# Side-chain swaps in a nanobody directed at HypA

The target is the hydrogenase maturation factor HypA from an unclassified Candidatus Micrarchaeota archaeon. The site comprises a helix, a neighbouring strand and the loop joining them.

Target sequence: MILLHEMHLASELIEEARREGDDICEIEAEVGELAPITCEELLEALGKLVDWQVRLSEKQACVKCGCGFAGRPSIVAREHDLVLFKCPKCGRVPKVLEGDAIILKAVLKGGK

The binder is a 112-residue nanobody, numbered sequentially along its chain rather than by an antibody scheme.

Starting sequence: EVQLVESGGGLVQAGGSLRLSCVASGITIKDAFMAWYRQPPGNERDWVATIGKNAVAYADSVKGRFTVSRDNAKNTLYLQMNSLEPEDTATYYCWDHDIKIWGQGTLVTVSS

A model of the two together, with the target as the first chain:
Amino acid sequence: MILLHEMHLASELIEEARREGDDICEIEAEVGELAPITCEELLEALGKLVDWQVRLSEKQACVKCGCGFAGRPSIVAREHDLVLFKCPKCGRVPKVLEGDAIILKAVLKGGK
Amino acid sequence: EVQLVESGGGLVQAGGSLRLSCVASGITIKDAFMAWYRQPPGNERDWVATIGKNAVAYADSVKGRFTVSRDNAKNTLYLQMNSLEPEDTATYYCWDHDIKIWGQGTLVTVSS
Repeated sequence: MILLHEMHLASELIEEARREGDDICEIEAEVGELAPITCEELLEALGKLVDWQVRLSEKQACVKCGCGFAGRPSIVAREHDLVLFKCPKCGRVPKVLEGDAIILKAVLKGGK
Repeated sequence: EVQLVESGGGLVQAGGSLRLSCVASGITIKDAFMAWYRQPPGNERDWVATIGKNAVAYADSVKGRFTVSRDNAKNTLYLQMNSLEPEDTATYYCWDHDIKIWGQGTLVTVSS
């Protein structure tokens, strides 16, 4: 079952890709581990919307905490559109530096 | 009865390669959303790679070294693992996302 927010996120990525042109054959994107969608969920949603080749990779998150910790957060739980995480050193909610977004990395067009 | 059976695990030196197989019976895996997961000793099961009809996705730690593929004629999913590192040591599991079944796993041990 694909949820409405997953279809919305997939549609936004498709719209971003289509700003490159109308003859797309493949896209490459990164999905942050703290993003409100997993690679598998995004692949399923994209497969229902386009017939393109799709290459995704997960991007590990990096956070910085007021306690001095910098690195990968401790992930507590993942729900449909929410990732709960904390600083592994002190347990507080740290600032996310990277790994919370879906990033379009490449668009390949047909005719090559 | 629906089954996924992994094979191809073993002991390999760092820098080496292995090819894992997952043979499906009782279902056809053509165009199915299939995945590889791994469970390192004493740790939780981690996502490795996913394949769909026109799509692949990889965890950050394996991108560029591992390739997921399938052979429809043999009803078999593959994981080609190159440039193996000791951190790749784990029991590897095949997963069918659509019917939510696991294989029994195959052990990969990478020695330094």

All structures and binding outcomes here are computed, and none has been measured experimentally.

In the starting model, binder CDR2 runs alongside the target strand, where binder N54, V56 and Y58 form backbone hydrogen bonds with target V54, L56 and E58. Binder F33, Y37, W47 and T50 face the helix, which presents target C39, E40, L43 and E44.

## Trial 1: V56->T

With V56->T in CDR2, the binder's predicted grip on the target tightens. Threonine keeps the backbone hydrogen bonds to target V54 and L56 but gives up valine's packing against target R55, while binder D60 gains contact with target K59. Both side chains branch at the beta carbon, which suits a strand, but the contacts do not clearly explain the gain. This variant becomes the best design so far.

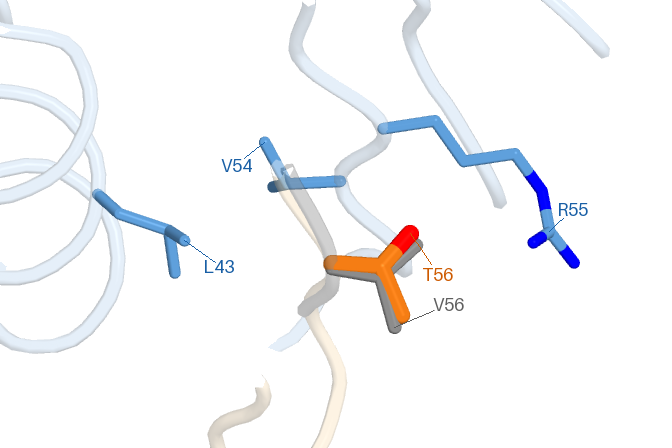
V56->T near target L43, V54 and R55, with the old side chain gray, the new one orange and target residues blue. In every panel, a dashed line is a polar contact in that particular model; some don't hold up in repeat predictions, and the text doesn't count them.

## Trial 2: A55->V and A57->G

Against the best design so far, the variant with A55->V and A57->G is predicted to bind tighter. Valine offers more hydrophobic surface to target L43 and V54, the residues alanine already touches. Glycine gives up packing against target C39 and only grazes L43 and L56.

Elsewhere, binder Y37 packs against target E40, binder W47 hydrogen-bonds to it, and binder N54 reaches the backbone of target V50. Filling one space while clearing another may let CDR2 settle better, though neither swap can be credited alone. Both are carried forward.

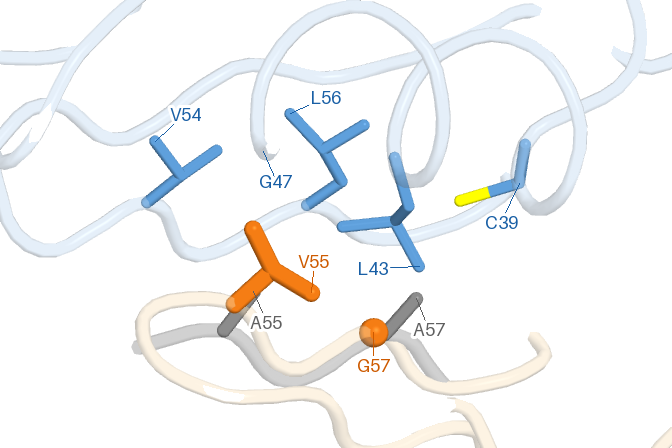
A55->V and A57->G beside target C39, L43, V54 and L56.

## Trial 3: Y58->F

Y58->F leaves predicted binding about unchanged. This CDR2 residue hydrogen-bonds to target L56 and E58 through its backbone, and phenylalanine does so just as tyrosine does. The hydroxyl therefore appears dispensable. The swap is not adopted.

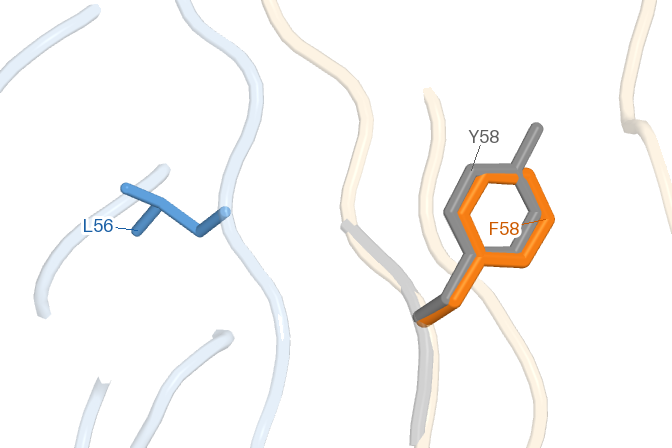
Y58->F beside target L56.

## Trial 4: A35->K

The modelled grip of the A35->K variant loosens. In CDR1, alanine only brushes target E40, whereas lysine forms a salt bridge with it. However, binder W47 and T50 lose their hydrogen bonds to E40, and binder D60 loses contact with target K59, although W47 gains packing on target L43. The new charge pair seems to displace an arrangement worth more than itself. A35 stays.

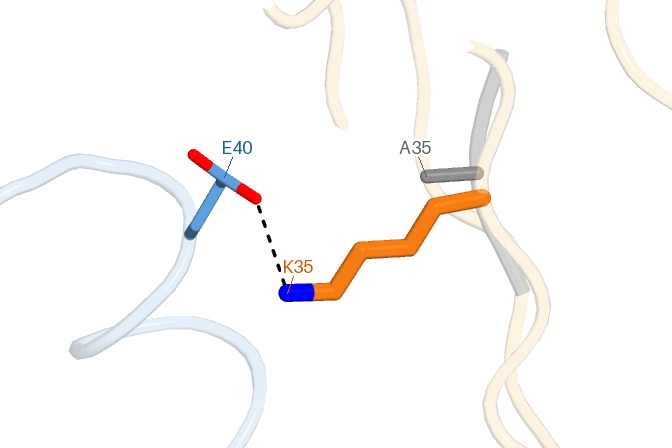
A35->K next to target E40.

## Trial 5: V55->W and A59->Y

The variant carrying V55->W and A59->Y, both in CDR2, is predicted to bind far more weakly than the best design so far. It cannot be placed reliably on the target, so its contacts are unknown. Binder V55 sits against target L43 and V54, where an indole may be too large, while binder A59 hardly reaches target E58. Either swap could be responsible, and both are dropped.

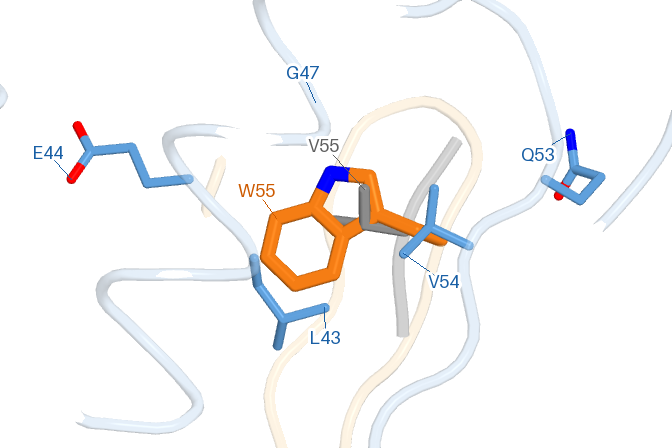
V55->W near target L43, G47 and V54, with the variant overlaid on the earlier design's pose.

## Trial 6: F33->W and A59->R

Together, F33->W and A59->R greatly weaken predicted binding. In CDR1, tryptophan keeps phenylalanine's packing on target L43 and E44 and extends it to G47. Arginine, like alanine, only skims target E58 and forms no salt bridge. Binder Y37 stops packing against target E40, but these modest changes do not explain so large a decline or show which swap causes it. Neither is kept.

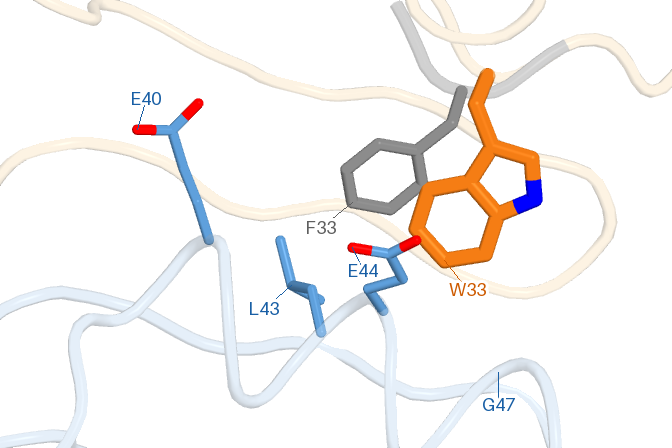
F33->W against target E40, L43, E44 and G47.

## Trial 7: T50->Y

With T50->Y, the predicted grip loosens sharply. The CDR2 threonine hydrogen-bonds to target E40 and packs against target L43, serving a charged and a hydrophobic neighbour at once. The tyrosine variant has no dependable bound model. Its hydroxyl lies much farther from the backbone, on a ring that probably does not fit against the helix. T50 is retained.

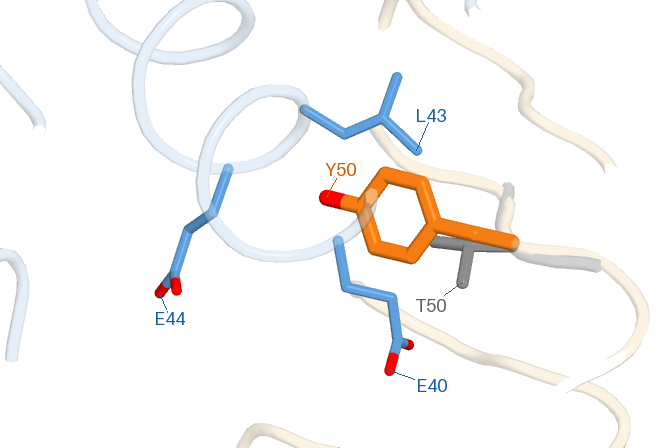
T50->Y near target E40, L43 and E44, overlaid on the earlier design's pose.

## Trial 8: G57->R

Compared with the best design so far, the G57->R variant is expected to bind much more weakly, and its position on the target is uncertain. Glycine makes only glancing contact with target L43 and L56, but that need not mean there is room to spare. A long, charged side chain would probably crowd this hydrophobic junction of helix and strand. G57 stays.

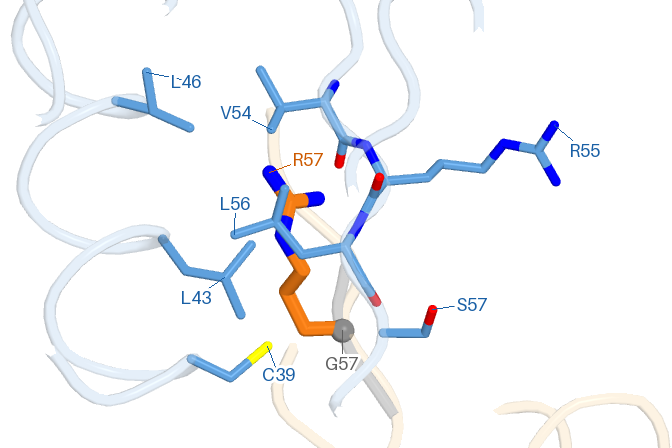
G57->R among target C39, L43, L46 and L56, overlaid on the earlier design's pose.

## Trial 9: T50->V and Y58->F

T50->V with Y58->F severely weakens predicted binding, leaving no trustworthy model of the complex. Since Y58->F alone is about neutral in trial 3, T50->V is the likely cause. Valine closely matches threonine in shape but cannot hydrogen-bond to target E40, which suggests that the hydroxyl matters as well as the size. Both swaps are discarded.

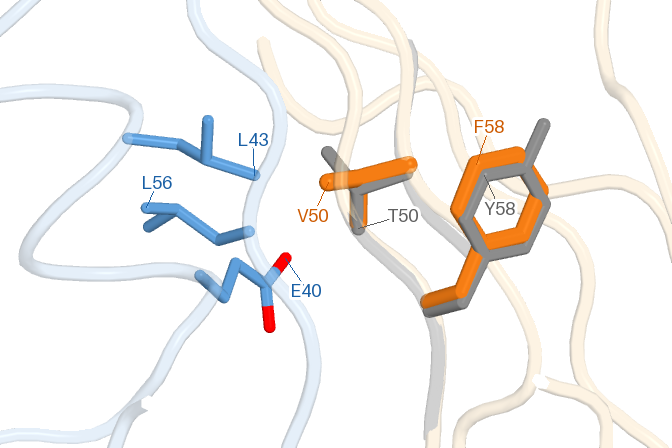
T50->V and Y58->F with target E40, L43 and L56.

## Trial 10: T50->F and G57->Y

The computed grip of the variant with T50->F and G57->Y loosens greatly, and no reliable binding arrangement emerges. Phenylalanine removes the hydroxyl that bonds to target E40, while tyrosine introduces a ring where glycine lies near target L43 and L56. Earlier trials suggest that either could be harmful, but their effects are not separated here. Neither is adopted.

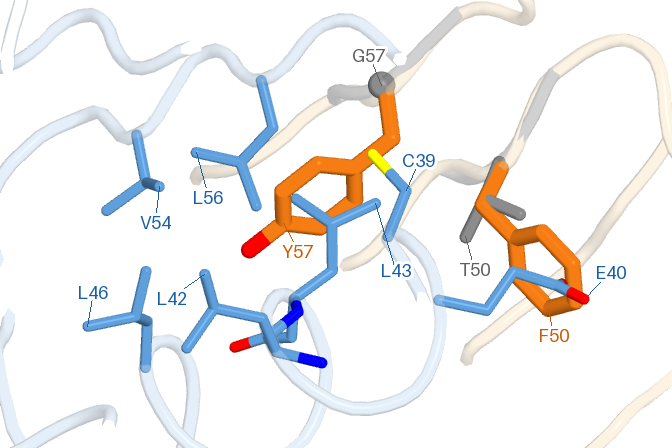
T50->F and G57->Y near target C39, E40, L43 and L56, overlaid on the earlier design's pose.

## Trial 11: A35->L

Relative to the best design so far, the A35->L variant is predicted to bind far more weakly. Leucine makes as little contact with target E40 as alanine does. Binder H97 gains a hydrogen bond and packing with target E44, but E40 loses its hydrogen bonds from binder W47 and T50 and its packing with binder Y37.

Lysine disrupts the same hydrogen bonds, so bulk at binder position 35 probably disturbs the residues around target E40. Leucine also lacks a compensating salt bridge. Alanine remains.

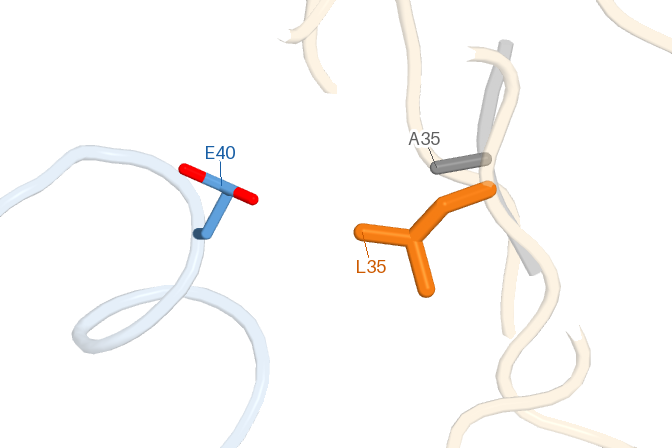
A35->L next to target E40.

## Trial 12: G57->E

G57->E drastically weakens predicted binding, and the variant cannot be positioned with confidence. Glutamate would bring a carboxylate to the spot where glycine grazes target L43 and L56. As arginine also fares badly, the likely problem is bulk or buried charge of either sign. Glycine is kept.

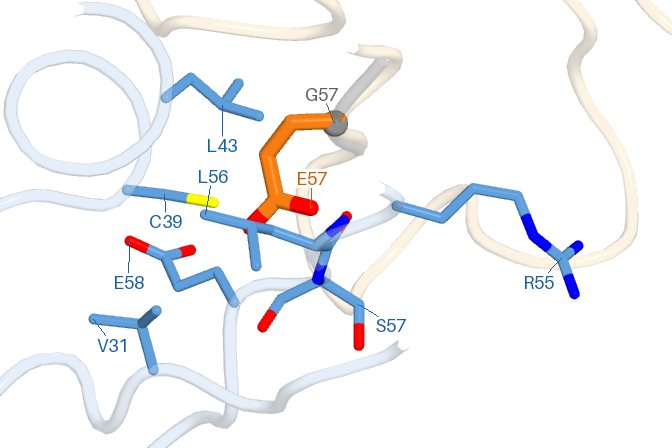
G57->E near target C39, L43 and L56, overlaid on the earlier design's pose.

## Trial 13: N54->D and V55->L

With N54->D and V55->L in CDR2, the expected grip loosens substantially, and the bound geometry is unresolved. Binder N54 hydrogen-bonds to the backbone of target V50 and W52, packs on target Q53 and pairs with target V54. Aspartate has a similar shape but cannot donate side-chain hydrogen bonds. Leucine may also fit target L43 and V54 less well than valine does. The cause could be either, and both are dropped.

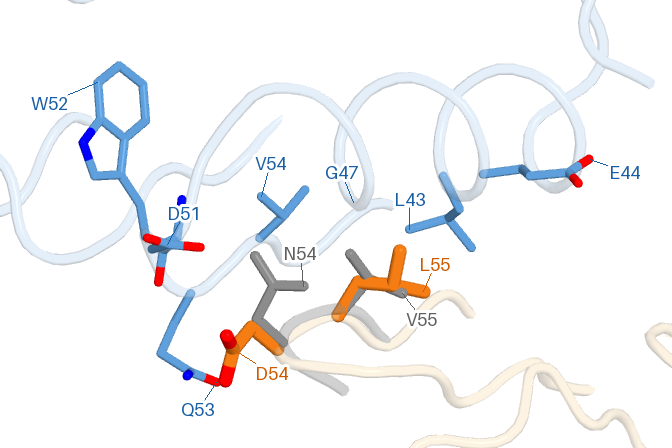
N54->D and V55->L near target L43, W52, Q53 and V54, overlaid on the earlier design's pose.

## Trial 14: T56->V and Y58->W

Set against the best design so far, the variant with T56->V and Y58->W is predicted to bind tighter. The backbone hydrogen bonds to target V54, L56 and E58 persist. The restored valine again packs against target R55, and tryptophan now does too, plausibly because its broad ring can lie along the arginine side chain.

Trial 1 favors threonine over valine in a different background, which hints that tryptophan drives the gain, but it is not tested alone. Both swaps are carried forward.

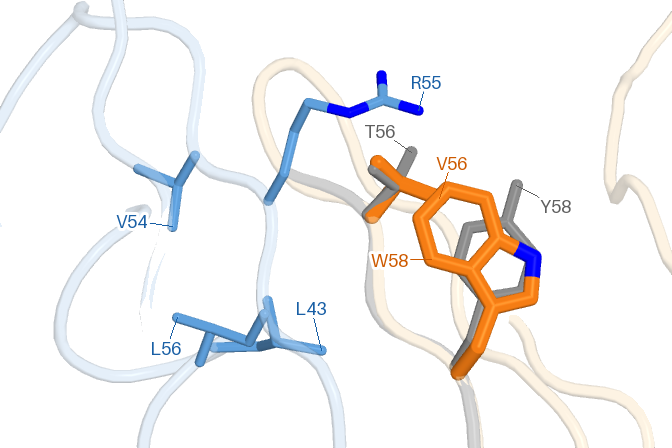
T56->V and Y58->W beside target V54, R55 and L56.

## Trial 15: N54->E

N54->E strongly weakens predicted binding and yields no credible placement on the target. Asparagine's amide can donate hydrogen bonds to backbone carbonyls, consistent with its contacts to target V50 and W52. Glutamate is longer, cannot donate in this way and would bring negative charge near target D51. This single swap suggests that the asparagine side chain itself matters, and N54 stays.

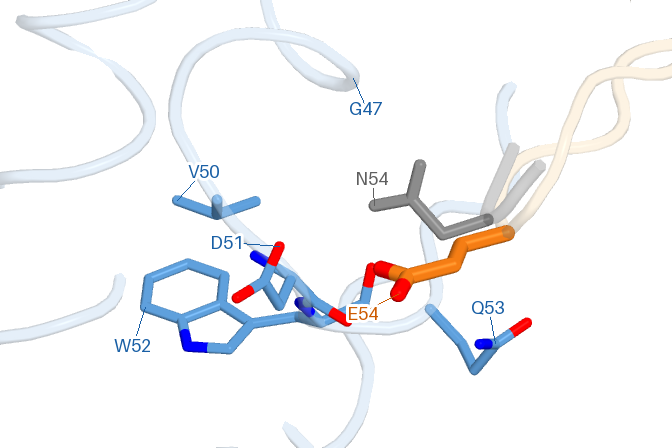
N54->E near target V50, D51 and W52, overlaid on the earlier design's pose.

## Trial 16: N54->F and G57->S

The predicted grip of the variant with N54->F and G57->S loosens severely, with no dependable model of its contacts. Phenylalanine cannot replace the amide's hydrogen bonds to the target loop at V50 and W52. Serine adds a small polar group near target L43 and L56, but the paired change leaves its own effect unknown. Neither swap is retained.

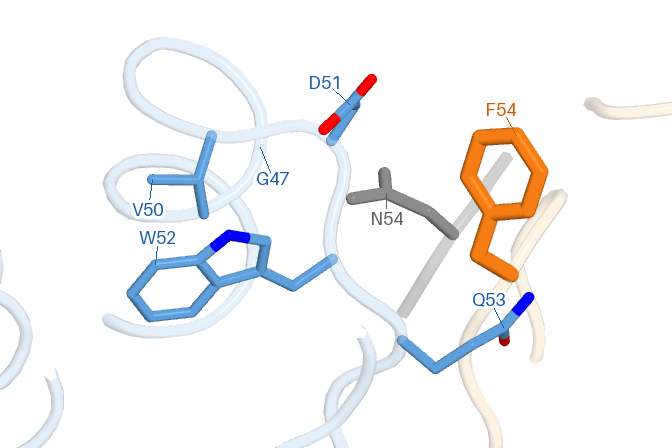
N54->F beside target V50, D51, W52 and Q53.

## Trial 17: N54->V and V56->E

The variant with N54->V and V56->E is computed to bind much more weakly than the best design so far, and it too cannot be placed reliably. Valine at binder position 54 lacks the amide that engages the target loop. Glutamate at binder position 56 could in principle pair with target R55, but it gives up valine's hydrophobic surface and is less suited to a strand. The effects cannot be separated, and both swaps are discarded.

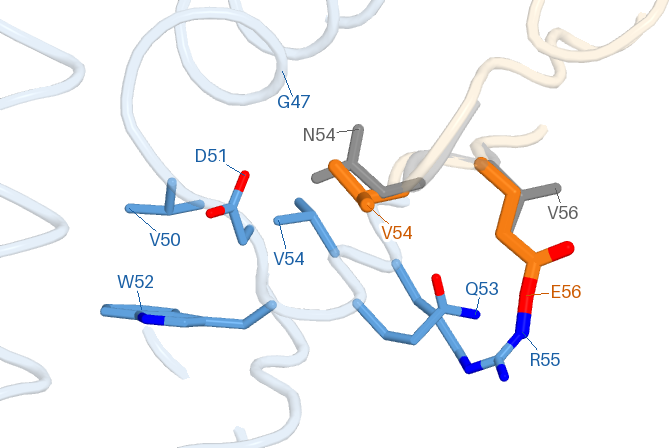
N54->V and V56->E near target V50, W52, V54 and R55.

## The final design

The best design overall comes from trial 14. It differs from the start by A55->V, A57->G and Y58->W, with binder position 56 back at valine. It is predicted to bind far better than the starting design, and its interface is modelled with confidence.

Final sequence: EVQLVESGGGLVQAGGSLRLSCVASGITIKDAFMAWYRQPPGNERDWVATIGKNVVGWADSVKGRFTVSRDNAKNTLYLQMNSLEPEDTATYYCWDHDIKIWGQGTLVTVSS

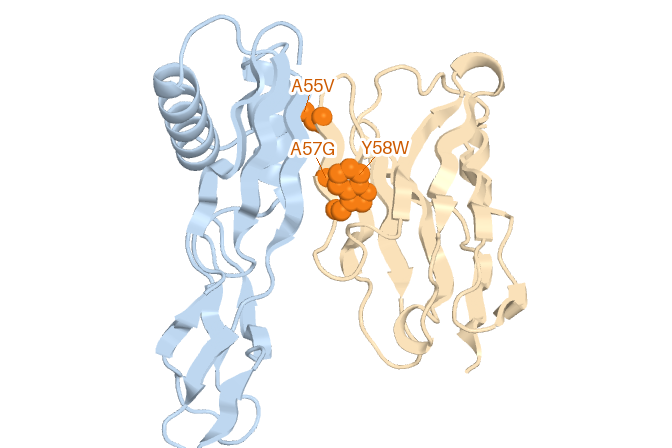
The final complex, with the target pale blue, the binder pale orange and side chains that differ from the start as orange spheres.

## What this target wants

The predictions favor a CDR2 that pairs backbone to backbone with target V54, L56 and E58. Along it, they favor an amide at binder position 54 for the target loop, a compact hydrophobe at 55 against target L43 and V54, and glycine at 57. Binder position 56 accepts valine or threonine, and the best combination has V56 and W58 both packing on target R55.

At the helix, the predictions favor a small hydroxyl-bearing residue at binder position 50, joining binder Y37 and W47 in hydrogen bonds to target E40, with a small residue at binder position 35. Binder F33 covers target L43 and E44, while framework D60 and K63 contact the far end of the target strand.

The changes to avoid are replacing binder T50 or N54, enlarging position 35 and putting long, charged side chains at 57. Larger residues at binder positions 33, 55 and 59 also fare poorly, though they are tested only in pairs. A new salt bridge or extra packing is not favored when it costs the existing hydrogen bonds to target E40.